# Nanobody variants against nitrate reductase

A phenylalanine on a β-strand is the lone aromatic residue in this site on a Hyphomicrobiales nitrate reductase. Aliphatic side chains, prolines and charges of both signs surround it. The binder is a 121-residue nanobody, numbered sequentially along the chain rather than by an antibody scheme.

Target, possibly a single domain of the enzyme: MALFGKLFGKKPQRDEVALANIRQWVATALGDSAGLDLTISEIECPDPSCPGLETFILVMREGEATQAAKVRKPIAEITEADVAEAVQYL

Starting nanobody: EVQLLESGGGEVQPGGSLRLSCAASGFTFLTLNDHWYRQAPGKQREWVSTIDIDGDTDYASSVKGRFTISRDNAKNTLYLQMSSLRAEDTAVYYCAKFVVDVLDGDIMKYWGQGTLVTVKP

All structures and outcomes here are computed predictions, not measurements. Each design applies one or more swaps to the template, meaning the best design so far.

## I53L and V99P

For the I53L, V99P design, we'd expect weaker binding than the template's. Binder Ile53 in CDR2 rests on target Phe56 and Ala68, while Val99 in CDR3 has no stable partner. The variant cannot be placed reliably, so either the altered branching or proline's backbone constraint could be responsible.

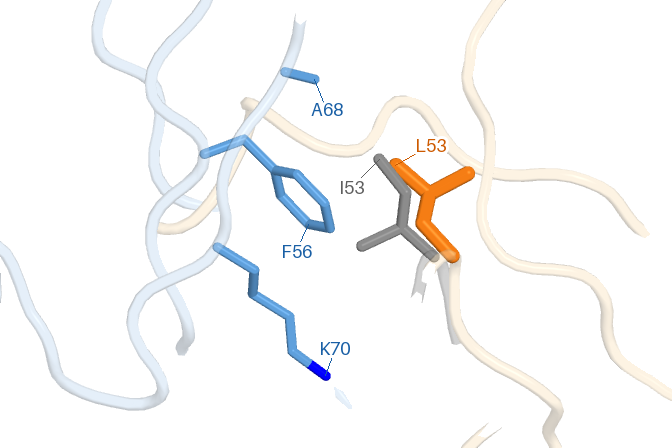
I53L laid onto the template's pose near target Phe56, Ala68 and Lys70, with the old side chain gray, the new one orange and target residues blue. Only one of the repeated predictions is pictured each time, with dashes for its possible hydrogen bonds; only those that persist from model to model count as bonds in the text.

## L32W and F98M

Against the template, L32W with F98M is predicted to make a poorer binder. Leu32 in CDR1 normally meets target Phe56, and Phe98 in CDR3 meets target Ile43. Both hydrophobic contacts are altered at once, and no dependable complex emerges to apportion the loss.

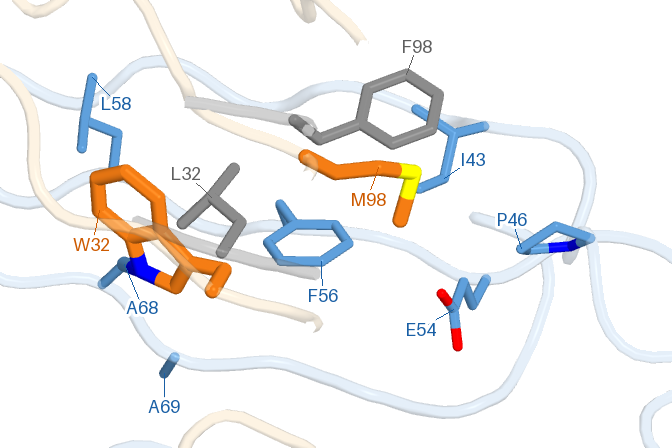
L32W and F98M, with target residues including Ile43, Phe56 and Leu58.

## L32D and V100I

The L32D, V100I design is one to drop, with weaker predicted binding. Its geometry is uncertain. A charge beside target Phe56 is plausibly costly, but so might be enlarging CDR3's Val100, which already touches target Leu58.

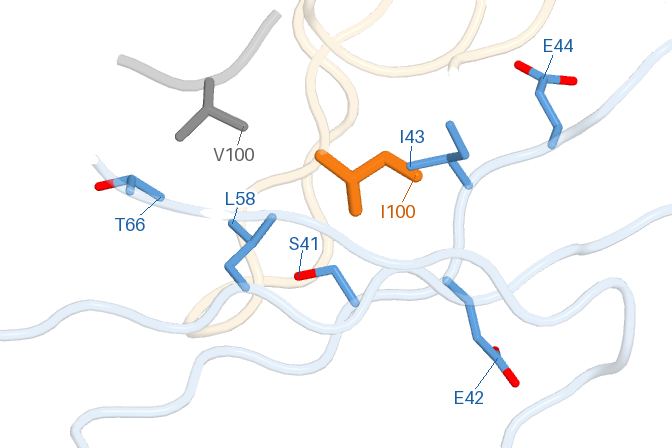
V100I laid onto the template's pose near target Ser41, Ile43 and Leu58.

## I53W and G105F

Our calculations indicate that I53W with G105F disfavors complex formation. In the template, Ile53 fits against target Phe56 and Ala68, and CDR3's Gly105 grazes target Thr39, Leu58 and Met60. Large rings may crowd either spot, though there is no trustworthy pose to confirm it.

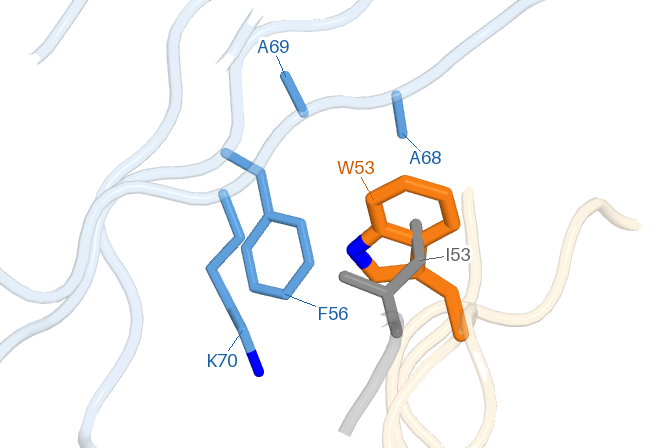
I53W beside target Phe56, Ala68, Ala69 and Lys70.

## L32Y and D58N

With L32Y and D58N, we'd expect binding to fall below the template's. Tyrosine adds bulk where binder Leu32 meets target Phe56. Asparagine neutralizes CDR2's Asp58, which lies against target Asp47 and hydrogen-bonds to target Ser49. The new contacts are unresolved, and the two effects cannot be separated.

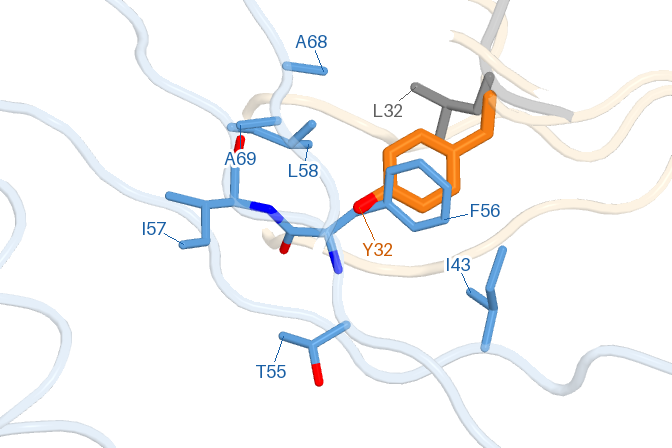
L32Y laid onto the template's pose near target Phe56, Leu58 and Ala68.

## L32W

L32W alone is predicted to leave the nanobody a poorer binder than the template. Leucine's contact with target Phe56 gives way to no convincing arrangement. This swap is therefore harmful even without F98M, perhaps because the indole is too large for the space.

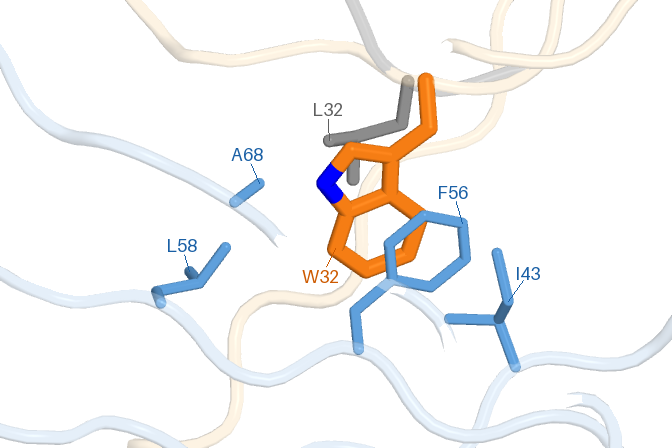
L32W laid onto the template's pose near target Ile43, Phe56, Leu58 and Ala68.

## T50L and D58I

The T50L, D58I design shows no real gain or loss in predicted binding, so the template stays. In CDR2, Leu50 loses threonine's faint touch on target Pro46. Ile58 still lies against target Asp47, shedding the charge repulsion but also the hydrogen bond to target Ser49. The binder shifts, and its Leu30 leaves target Thr66. These changes may simply cancel.

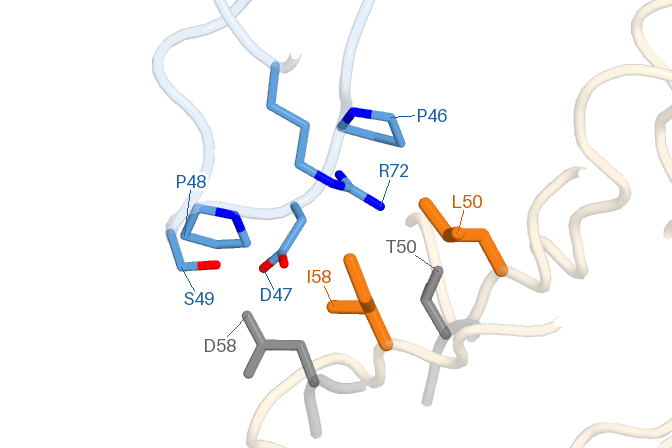
T50L and D58I beside target Pro46, Asp47, Pro48 and Ser49.

## D58T

Our calculations indicate that D58T favors complex formation, and this design becomes the template. Binder Asp58 holds a negative charge close to target Asp47, whereas Thr58 keeps the packing and hydrogen-bonds to that carboxylate instead of target Ser49. Turning repulsion into a polar partnership probably explains the gain. The isoleucine in the previous design also removes the charge but cannot offer such a bond.

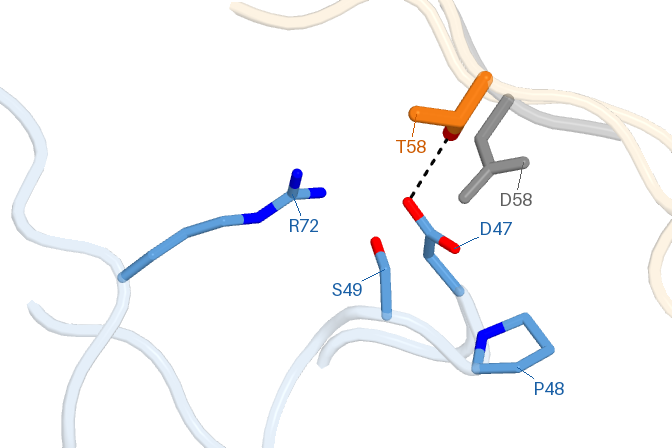
D58T beside target Asp47, Pro48, Ser49 and Arg72.

## L32I

For L32I, we'd expect binding on par with the template's, and the swap is not kept. Isoleucine preserves the contact with target Phe56, but the binder moves. Its Val102 and Gly105 gain backbone hydrogen bonds to target Thr39 and Ser41 respectively, and Val102 reaches target Met60. In apparent exchange, binder Ile53 leaves target Phe56 and binder Ile107 leaves target Leu58.

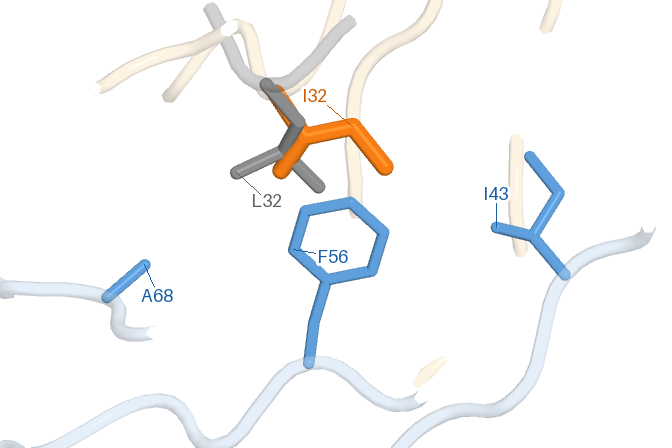
L32I beside target Ile43, Phe56 and Ala68.

## T58S and V99P

Against the template, T58S with V99P is predicted to make a far poorer binder. Serine keeps the hydroxyl but lacks the methyl of Thr58, which sits against target Asp47. No reliable pose results. Both designs containing V99P lose, hinting that proline distorts CDR3, though neither isolates it.

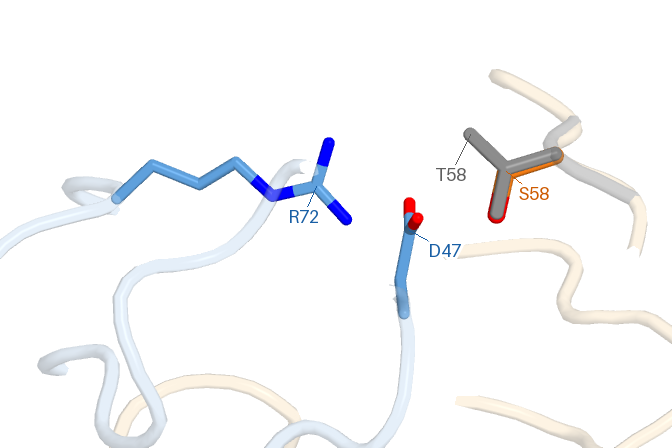
T58S laid onto the template's pose near target Asp47 and Arg72.

## L32A

The L32A design is a computed draw, and the template stands. Alanine gives up the contact with target Phe56, and the binder resettles: its Thr31 meets target Ala68, its Ile53 meets target Ala69 and Lys70, and its Ile107 leaves target Leu58. Position 32 seems to tolerate shrinking better than added bulk, perhaps because other residues compensate.

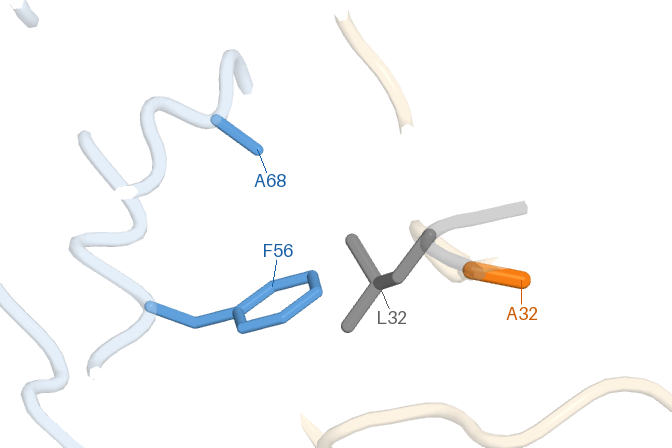
L32A beside target Phe56 and Ala68.

## K109R

Our calculations indicate that K109R is roughly neutral toward complex formation, so it is not carried forward. Lys109 in CDR3 has no lasting target contact, and arginine only brushes target Glu44. The charges are complementary, but apparently too loosely engaged to matter.

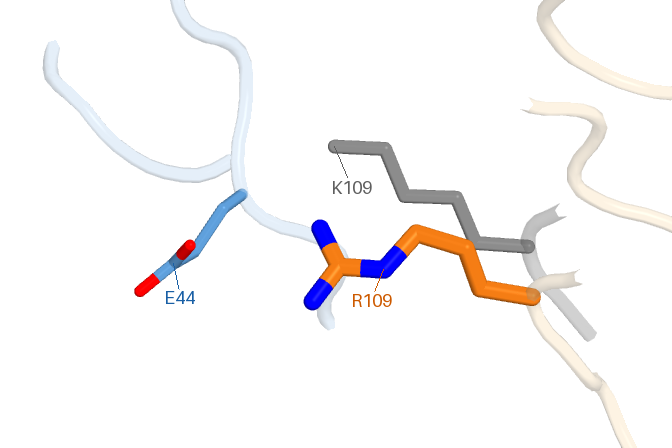
K109R beside target Glu44.

## F98S

For F98S, we'd expect binding to be far weaker than the template's. A small polar side chain replaces the ring that covers target Ile43, and the binder no longer finds a well-defined position. The ring probably provides an important hydrophobic anchor, and it may also support the shape of CDR3.

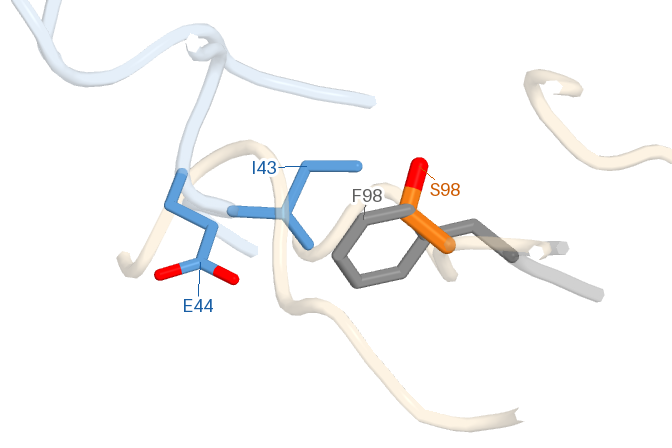
F98S laid onto the template's pose near target Ile43 and Glu44.

## T58Q and F98R

T58Q with F98R is predicted to leave the nanobody a poorer binder. Glutamine lengthens the side chain that hydrogen-bonds to target Asp47, and arginine puts a charge where Phe98 meets target Ile43. The F98S result makes the lost ring a suspect, but the modelled complex is too uncertain to settle the cause.

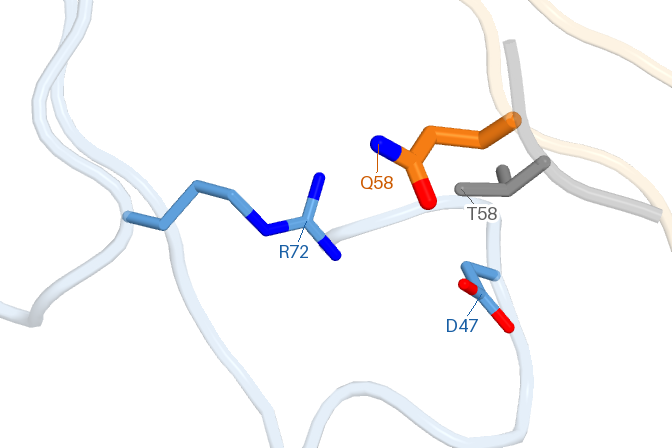
T58Q beside target Asp47 and Arg72.

## N33Q and V100A

The N33Q, V100A design is a keeper: it is predicted to bind far better and becomes the template. In CDR1, Asn33 hydrogen-bonds to target Glu54 and touches target Phe56. The longer Gln33 keeps that bond and leans on target Ile43 instead. In CDR3, valine's packing against target Leu58 fades to alanine's light contact with target Thr39, Ser41 and Leu58.

The binder shifts, bringing its Leu30 and Leu32 onto target Leu58 as its Ile107 withdraws, and its Asp52 onto target Phe56. The smaller residue may make room for CDR1 to settle on the strands, but neither swap can take the credit alone.

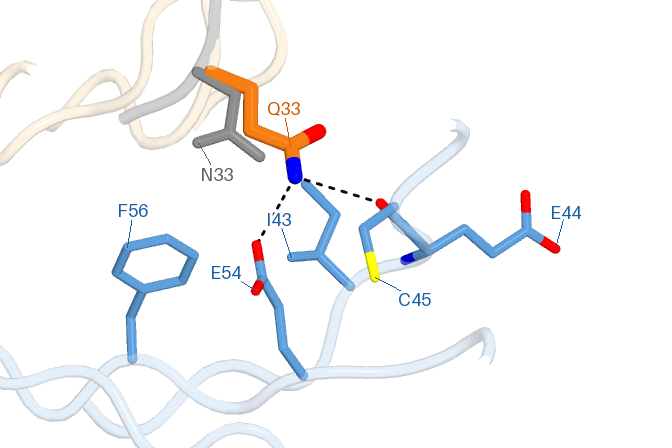
N33Q, with the old binder laid onto the new pose, near target Ile43, Glu54 and Phe56.

## D104W

Our calculations indicate that D104W makes little difference to complex formation, and it is left out. Asp104 in CDR3 has no steady partner, whereas tryptophan lies against target Gly9 and Lys11. Binder Ile53 meanwhile loses contact with target Leu58, which may offset the added packing.

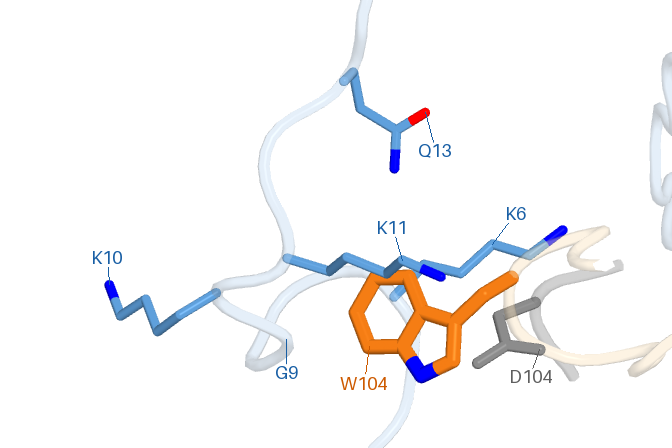
D104W beside target Lys6, Gly9 and Lys11.

## T58R and D106W

For T58R with D106W, we'd expect stronger binding than the template's, and both swaps are kept. Thr58, which in this template simply rests on target Asp47, becomes an arginine that lies on target Pro46 and forms a salt bridge with target Glu54. It also approaches the like charges of target Lys70 and Arg72. In CDR3, the unengaged Asp106 becomes a tryptophan against target Lys11, Pro12 and Arg14.

New salt bridges join binder Asp56 to target Arg72 and binder Asp104 to target Lys11. Binder Gln33 and Ile53 lose their packing on target Ile43 and Leu58 respectively. The added charge pairs and loop coverage probably outweigh these costs, though each swap's share is unknown.

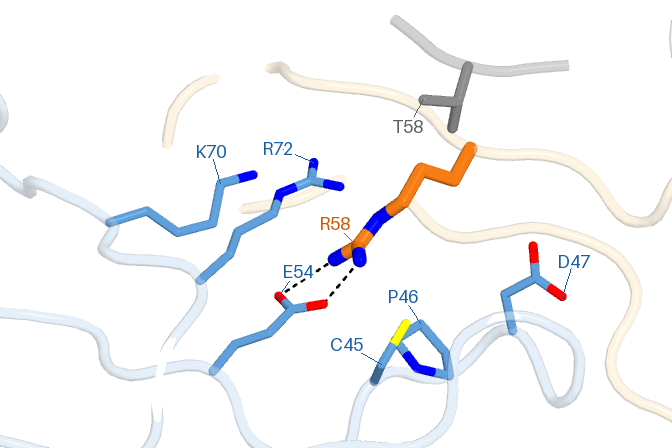
T58R beside target Pro46, Glu54, Lys70 and Arg72.

## N33Q, D58R, V100A and D106W together

The best design overall carries these four swaps and is predicted to bind far better than the start, with a confidently modelled interface.

Final nanobody: EVQLLESGGGEVQPGGSLRLSCAASGFTFLTLQDHWYRQAPGKQREWVSTIDIDGDTRYASSVKGRFTISRDNAKNTLYLQMSSLRAEDTAVYYCAKFVADVLDGWIMKYWGQGTLVTVKP

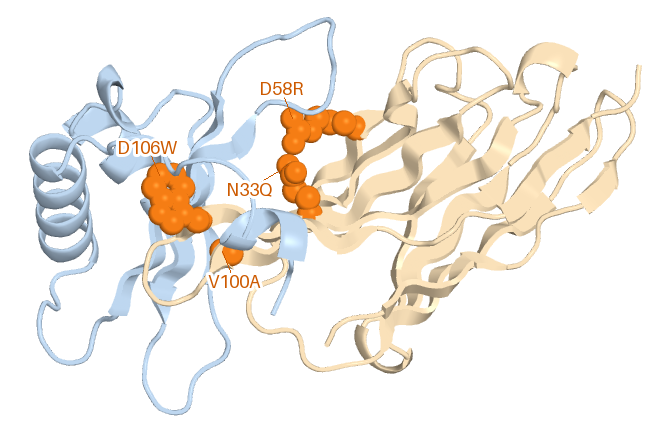
The whole final complex, with the target pale blue, the binder pale orange and side chains that differ from the start as orange spheres.

## What this target wants from a binder

The predictions favor hydrophobic cover for the target's strands: Phe98 on target Ile43, Ile53 on target Phe56 and Ala68, and Leu30 and Leu32 on target Leu58. Position 32 tolerates other aliphatic residues, down to alanine. Glutamine at 33 paired with a small residue at 100 gives the largest computed step up.

Around this core, the models favor matched charges. Binder Asp52, Asp54 and Asp56 face target Lys70, with Asp56 also reaching target Arg72, while binder Asp101 and Asp104 pair with target Lys6 and Lys11. Position 58 does best with a partner for a target carboxylate, either threonine or arginine, the latter tested only alongside Trp106 on the target's N-terminal loop.

The predictions argue against an acid at 58, tryptophan at 32 and loss of the ring at 98. Proline at 99, tyrosine or aspartate at 32, and large aromatics at 53 and 105 also warrant caution, although they appear only in paired swaps.